The target is a Fur family transcriptional regulator from Mycobacteriaceae.

Target sequence: MNAKQLRDQLLEVLTGASEPMSTTQARQAVTECCRRRGLPVVAEEVYHALVILARRGVVHRAADQPRRSAHWELTRRHVRRPAAG

Starting minibinder: LERQLEEAIDRVRDNPGDLELIREALRLKDQVIDMGPPFSPGLARRARRFYKKHGINLKEDPEFRRRFGSPEVSKEDLLVYGLFFVLRRAARNQ

The two are predicted to dock like this:
């Protein structure tokens, strides 16, 4: 999986998520989506991709919480899943 | 935690064939990545020293460039990603 494909997959994973995901959760979700391709993904590749997406303003780190993993969510227009849903 | 990683990197730099030191640095790196703070200037400085000591030039490494090449990543962060890439490669080659 190239870097662009990883970023696209991460966006898809975050779009489907009902709450912010940790870097580890995002890596696991992408790994499961790509297991048929036999292309494992390492933590620093996922972090690298998330940082780039954050610099583009597409994702951001969720509210800072002491002593826990960074969590990520889509920036702006997160209304795809209504709260009643 | 990041300071512990910096110290572990220094020990690998000085003992590059020691698999236990490499595995410890990789373990700490995973914890730093999971916590997700911005990489410190200390990590970038150590990456530069590591490359200089061991004659490493990742600009010529097509796999590294494919995985971590992006104009949106600062030169300092790219140095750190390169260091993690080198450590992971060293652990696999043992």
């Amino acid at each position: 999986m190239n870097a662009k494909q990883l970023r696209d997959q991460l966006l898809e994973v975050l779009t489907g998520a009902s709450e912010p995901m940790s870097t580890t959760q995002a890596r696991q979700a992408v790994t499961e989506c790509c297991r048929r391709r036999g292309l494992p993904v390492v933590a620093e590749e996922v972090y690298h991709a998330l940082v780039i997406l954050a610099r583009r303003g597409v994702v951001h780190r969720a509210a800072d919480q002491p002593r826990r993993s960074a969590h990520w969510e889509l920036t702006r227009r997160h209304v795809r899943r209504p709260a009643a849903g | 935690l990041e300071r512990q990683l910096e110290e572990a990197i220094d020990r690998v730099r000085d003992n590059p064939g020691d698999l236990e030191l490499i595995r410890e640095a990789l373990r700490l790196k995973d914890q730093v990545i999971d916590m997700g703070p911005p990489f410190s200037p200390g990590l970038a400085r150590r990456a530069r020293r590591f490359y200089k000591k061991h004659g490493i030039n990742l600009k010529e490494d097509p796999e590294f460039r494919r995985r971590f090449g992006s104009p949106e990543v600062s030169k300092e962060d790219l140095l750190v990603y390169g260091l993690f890439f080198v450590l992971r490669r060293a652990a696999r080659n043992q």

Every structure and outcome here is a model's prediction, not an experimental finding.

## Step 1: D34L+R67Y

Binder D34, in helix 2, hydrogen-bonds to target T24 and pairs backbones with target A70. Binder R67, in helix 4, forms a salt bridge with target E45. Does D34L+R67Y improve binding?

Prediction: No, it makes binding far worse. The binder cannot be placed reliably. Losing polar partners may be why, though neither swap is tested alone.

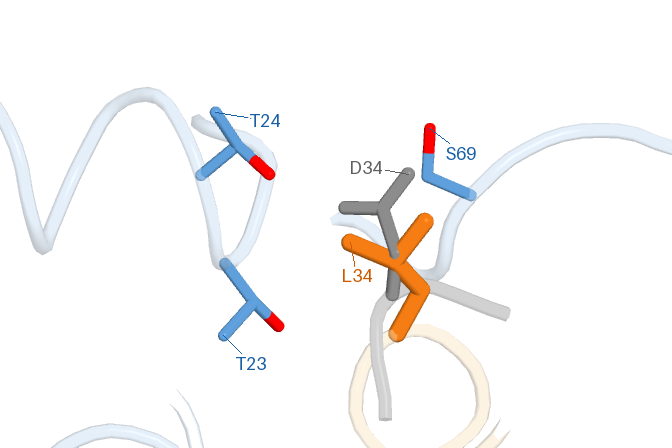
D34L laid onto the earlier pose near target T23, T24 and S69, with the old side chain gray, the new one orange and target residues blue. These views use one predicted model apiece and draw its polar contacts as dashes; the text counts only contacts that most of the models share.

## Step 2: F68S

Binder F68, in helix 4, rests against target E44, E45 and H48. Might the F68S variant bind more poorly?

Prediction: Yes, poorer binding is expected. No dependable arrangement emerges, probably because a small, polar serine cannot replace the ring's broad surface.

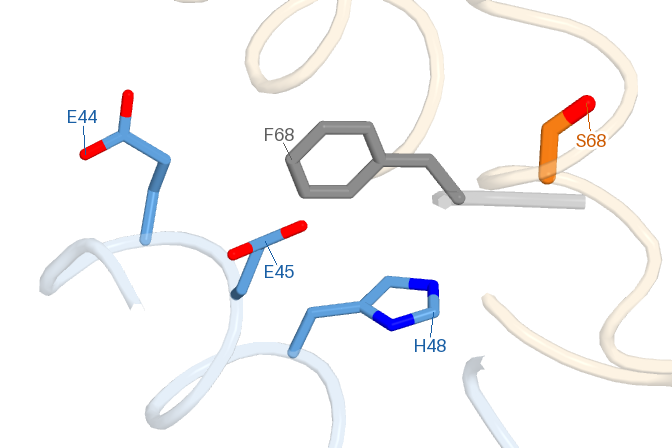
F68S laid onto the earlier pose, beside target E44, E45 and H48.

## Step 3: M35S

Consider M35S, in helix 2, where the binder's methionine lies against target R67 and R68. Does it raise, lower or preserve binding?

Prediction: Roughly preserves it. Serine only grazes target R61, R68, S69 and A70, while binder R66 gains contact with target N2. The methionine seems dispensable, but the swap is not kept.

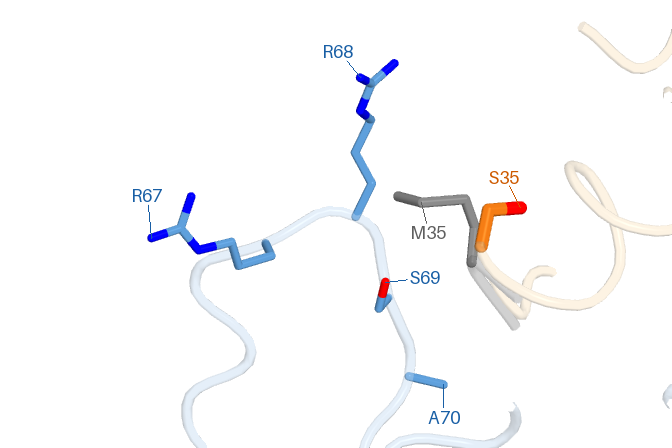
M35S beside target R67, R68, S69 and A70.

## Step 4: I33M+D34Y

In helix 2, binder I33 nestles against target A43, E44 and Y47, while binder D34 bonds to target T24 and A70. Does I33M+D34Y improve binding?

Prediction: No, binding should be much worse. The modelled complex becomes uncertain. A flexible methionine or a bulky tyrosine may spoil a close fit, but their effects cannot be separated.

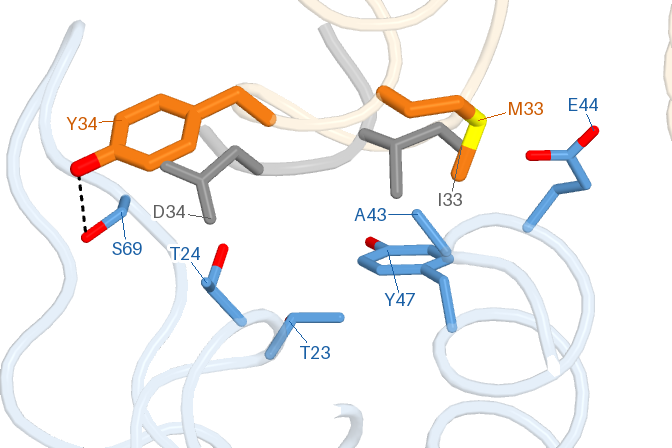
I33M+D34Y with target T24, A43, E44 and Y47.

## Step 5: F68I

F68I keeps a hydrophobic side chain where the binder's ring meets target E44, E45 and H48. Might this variant bind more poorly?

Prediction: Yes, it should bind less well. Its placement is unreliable. Since serine also loses ground, the site appears to favor a large, flat ring over hydrophobicity alone.

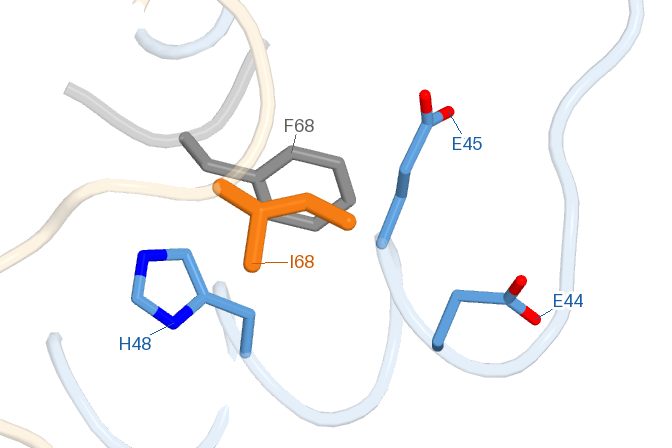
F68I against target E44, E45 and H48.

## Step 6: I33Y+R88V

Consider I33Y+R88V. Binder I33 contacts target A43, E44 and Y47. Binder R88, in helix 5, touches target V42 and pairs its charge with target E44. Does binding rise, fall or hold?

Prediction: It falls sharply. No convincing complex forms. Tyrosine may crowd the site, although the lost salt bridge could also contribute.

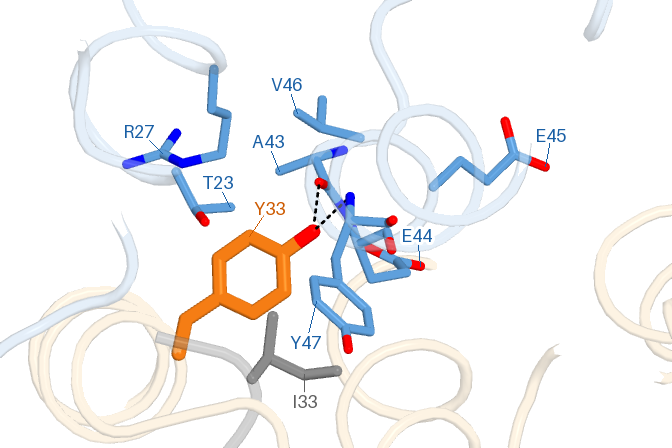
I33Y among target A43, E44 and Y47.

## Step 7: R67V+R88T

Binder R67 and R88 form salt bridges with target E45 and E44, respectively. Does R67V+R88T improve binding?

Prediction: No, it's roughly neutral. Valine still touches target E45, threonine hydrogen-bonds to target E44, and binder D34 gains a bond to the backbone of target T24. Neither bridge seems essential. The starting design remains the current lead.

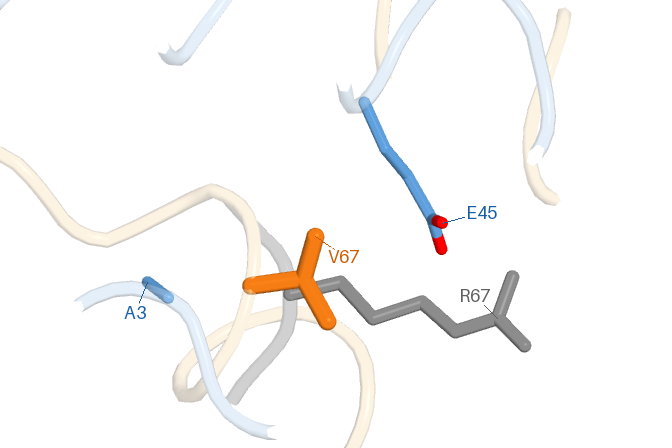
R67V with target A3 and E45.

## Step 8: P37A

Binder P37, in the loop after helix 2, makes a backbone hydrogen bond to target Y47. Might the P37A variant bind more poorly?

Prediction: No; it should bind better, and it becomes the current lead. Alanine only brushes target Y47 and R61, so its contacts do not explain the gain. Perhaps the loop settles more easily without proline's rigid ring.

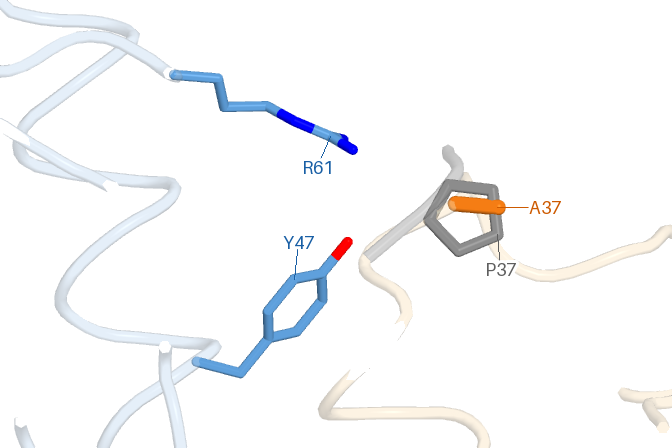
P37A near target Y47 and R61.

## Step 9: I33T+F84M

Consider I33T+F84M. Binder I33 sits against target A43, E44 and Y47, and binder F84, in helix 5, leans on that same glutamate. Is binding raised, lowered or preserved?

Prediction: Greatly lowered. The binder has no trustworthy position. Both swaps plausibly weaken the packing around target E44, though their shares are unknown.

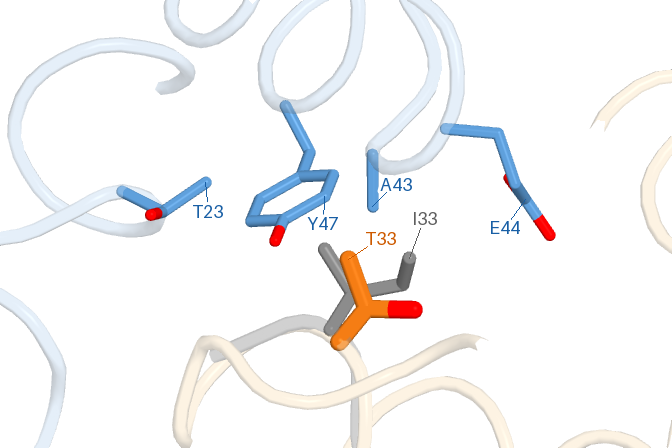
I33T with target T23, A43, E44 and Y47.

## Step 10: K29F+I33L

Binder K29, in helix 2, forms a salt bridge with target E44, and binder I33 meets target A43, E44 and Y47. Does K29F+I33L improve binding?

Prediction: No, it makes binding worse. Both new residues keep the old neighbors, but the bridge disappears and binder F84 loses contact with target E44. The altered shapes may disturb local packing.

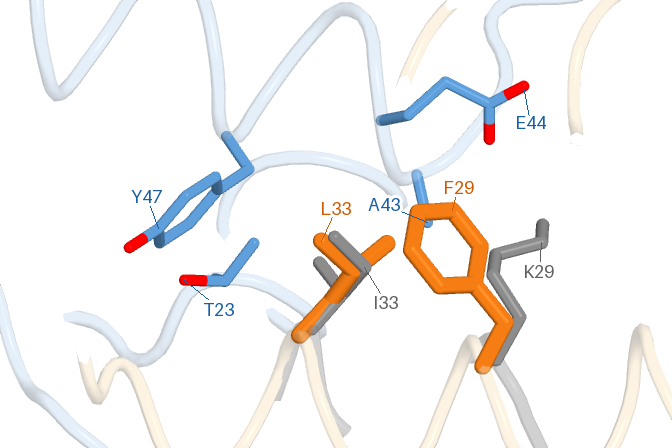
K29F+I33L beside target A43, E44 and Y47.

## Step 11: E72R

Binder loop residue E72 touches target I52, bonds through its backbone to target R55, and forms a salt bridge with target R56. Might the E72R variant bind more poorly?

Prediction: Yes, weaker binding is expected. Only a glancing contact with target R55 remains. The target's arginines probably repel the new positive charge.

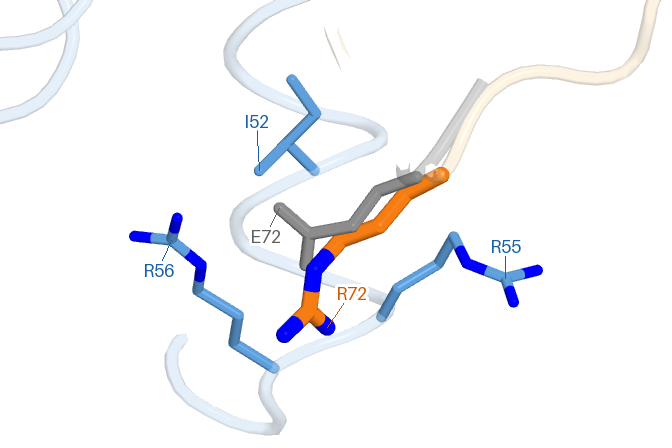
E72R near target I52, R55 and R56.

## Step 12: G36F+P38S

Consider G36F+P38S, in the binder's loop after helix 2. The glycine backbone hydrogen-bonds to target Y47 and R61, while the proline just skims that tyrosine. Does the pair raise, lower or preserve binding?

Prediction: Lowers it severely. No reliable binding arrangement appears. The loop may need glycine's small size and backbone freedom, but neither swap is isolated.

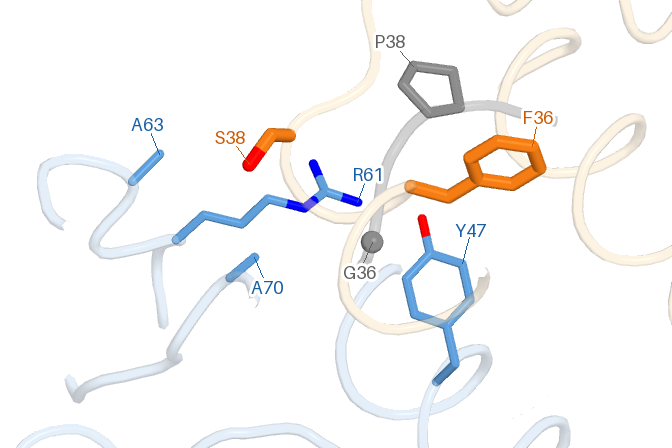
G36F+P38S with target Y47, R61, A63 and A70.

## Step 13: F39W

In the same loop, binder F39 lies against target Y47. Does F39W improve binding?

Prediction: No, it changes little and is not kept. Tryptophan still meets target Y47, while binder Y81 loses that contact and binder R66 pairs backbones with target A3. These shifts may offset each other.

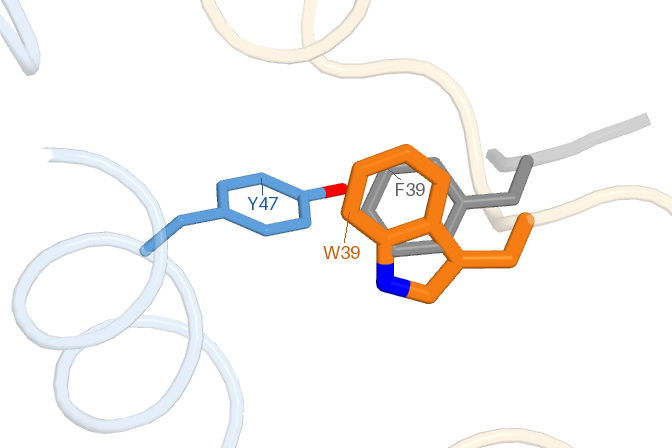
F39W against target Y47.

## Step 14: R66E+R92E

Binder R66, in helix 4, scarcely reaches target A3, and binder R92, in helix 5, has no lasting target partner. Might R66E+R92E bind more poorly?

Prediction: No; binding should be similar, and the current lead stands. Binder E66 touches target N2 and pairs backbones with target A3, while binder E92 stays unengaged. Charge seems to matter little at these peripheral positions.

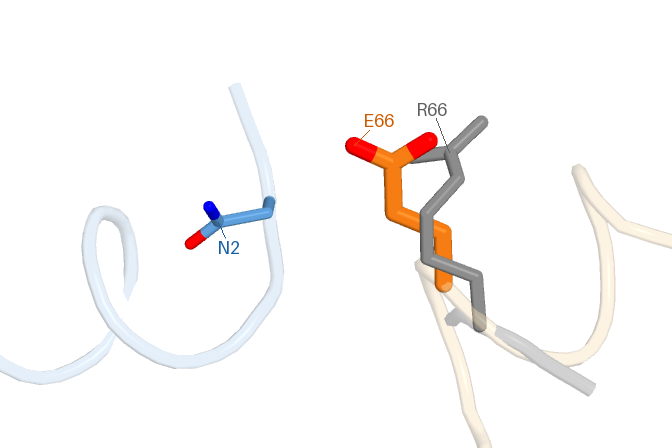
R66E beside target N2.

## Step 15: D34N+Y81F

Consider D34N+Y81F. Binder D34 bonds to target T24 and A70, and binder Y81, in helix 5, contacts target E44, Y47 and H48. Does binding rise, fall or hold?

Prediction: It roughly holds, and neither swap is kept. Asparagine retains the bond to target T24 but not A70, and phenylalanine keeps the ring's contacts. Neither the aspartate's charge nor the tyrosine's hydroxyl appears essential.

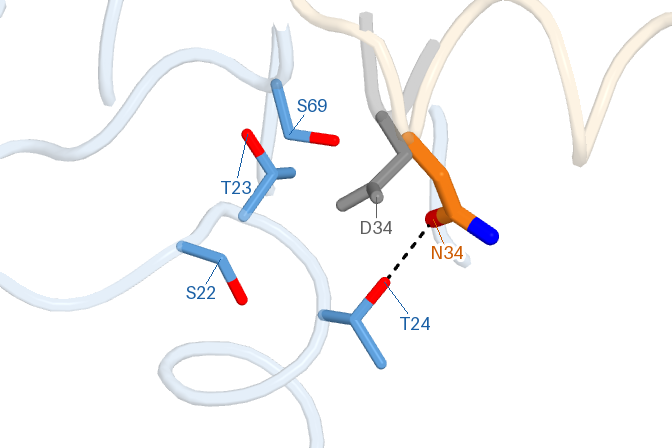
D34N with target S22, T23, T24 and S69.

## Step 16: A37E

Binder loop residue A37 has only faint contact with target Y47 and R61. Does A37E improve binding?

Prediction: No, it's about neutral, so alanine stays. Glutamate is similarly detached and forms no salt bridge with target R61. This fits the idea that the earlier gain came from removing proline.

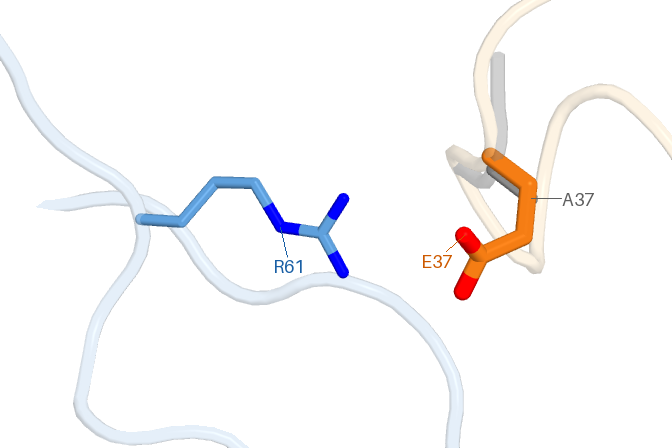
A37E near target R61.

## Step 17: K29A+A91L

Binder K29 forms a salt bridge with target E44, while binder A91, in helix 5, makes no consistent target contact. Might K29A+A91L bind more poorly?

Prediction: No; it should bind better, and both swaps enter the current lead. Neither new residue steadily engages the target, although binder R67 now touches target L39. The lysine's bridge seems dispensable, but the contacts do not clearly explain the gain or assign it to either swap.

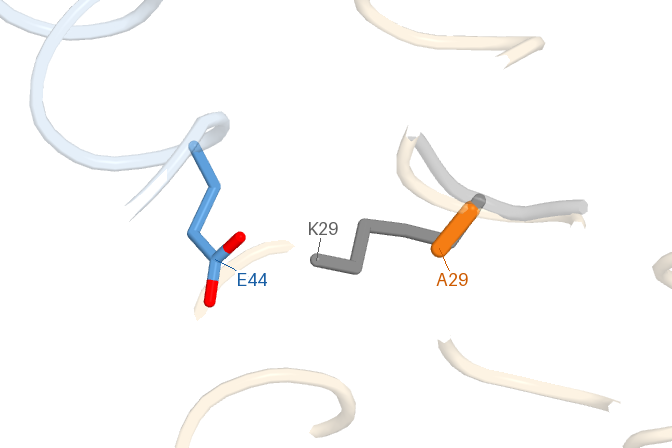
K29A near target E44.

## Step 18: I33L

Consider I33L alone, where the binder's isoleucine fits against target A43, E44 and Y47. Does it raise, lower or preserve binding?

Prediction: Lowers it. Leucine has the same neighbors, but target E44 loses contact with binder Y81 and gains a bond to the backbone of binder F85. As the two side chains are isomers, isoleucine's branching probably matters. This may also help explain step 10.

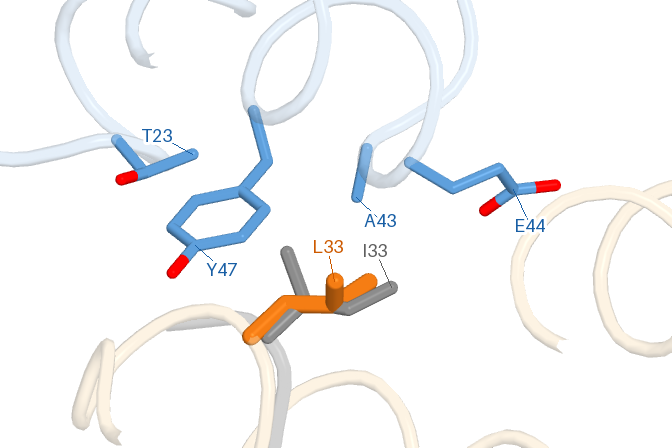
I33L with target T23, A43, E44 and Y47.

## Step 19: D34E+R65Q

Binder D34 hydrogen-bonds to the side chain and backbone of target T24 and pairs backbones with target A70. Binder R65, in helix 4, has no regular target partner. Does D34E+R65Q improve binding?

Prediction: Yes, and it becomes the current lead. Glutamate keeps those bonds and adds contact with target S69. Binder Q65 stays unengaged, and binder R67 leaves target L39. Glutamate's longer reach may help, though neither swap is tested alone.

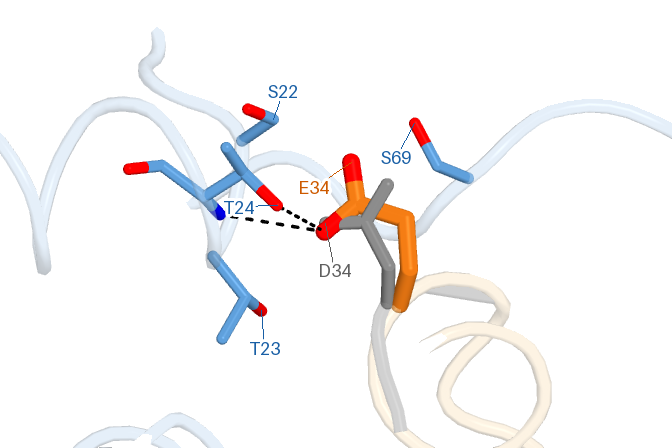
D34E with target S22, T23, T24 and S69.

## What the target wants

The best design overall carries K29A+D34E+P37A+R65Q+A91L and is predicted to bind far better than the start, with a confidently modelled interface.

Final sequence: LERQLEEAIDRVRDNPGDLELIREALRLADQVIEMGAPFSPGLARRARRFYKKHGINLKEDPEFQRRFGSPEVSKEDLLVYGLFFVLRRALRNQ

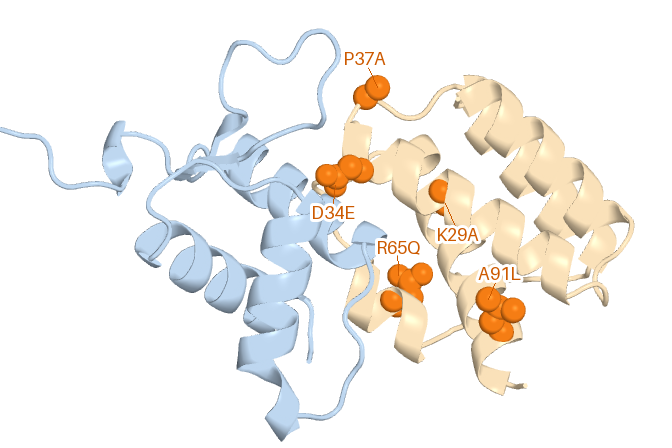
The whole final complex, with the target pale blue, the binder pale orange and side chains changed from the start as orange spheres.

The predictions favor closely fitted hydrophobic side chains along the target helix bearing A43, E44, Y47 and H48. That means isoleucine at binder position 33 and phenylalanine at 68, since every variant replacing either fares worse. Binder rings at 39, 81 and 84 complete this surface, with some freedom of ring type at 39 and 81.

Around that core, they favor a hydrogen-bonding side chain at binder position 34 facing target T24, with glutamate in the best design, and an acid at binder position 72 facing target R56. The binder's loop does best with glycine retained at 36 and proline removed from 37.

Salt bridges from binder positions 29, 67 and 88 appear negotiable, though no variant removes them all. The predictions argue against reshaping binder I33, shrinking binder F68 or reversing the charge of binder E72. On the evidence of paired swaps only, they also discourage bulky hydrophobic residues at binder positions 34 and 36.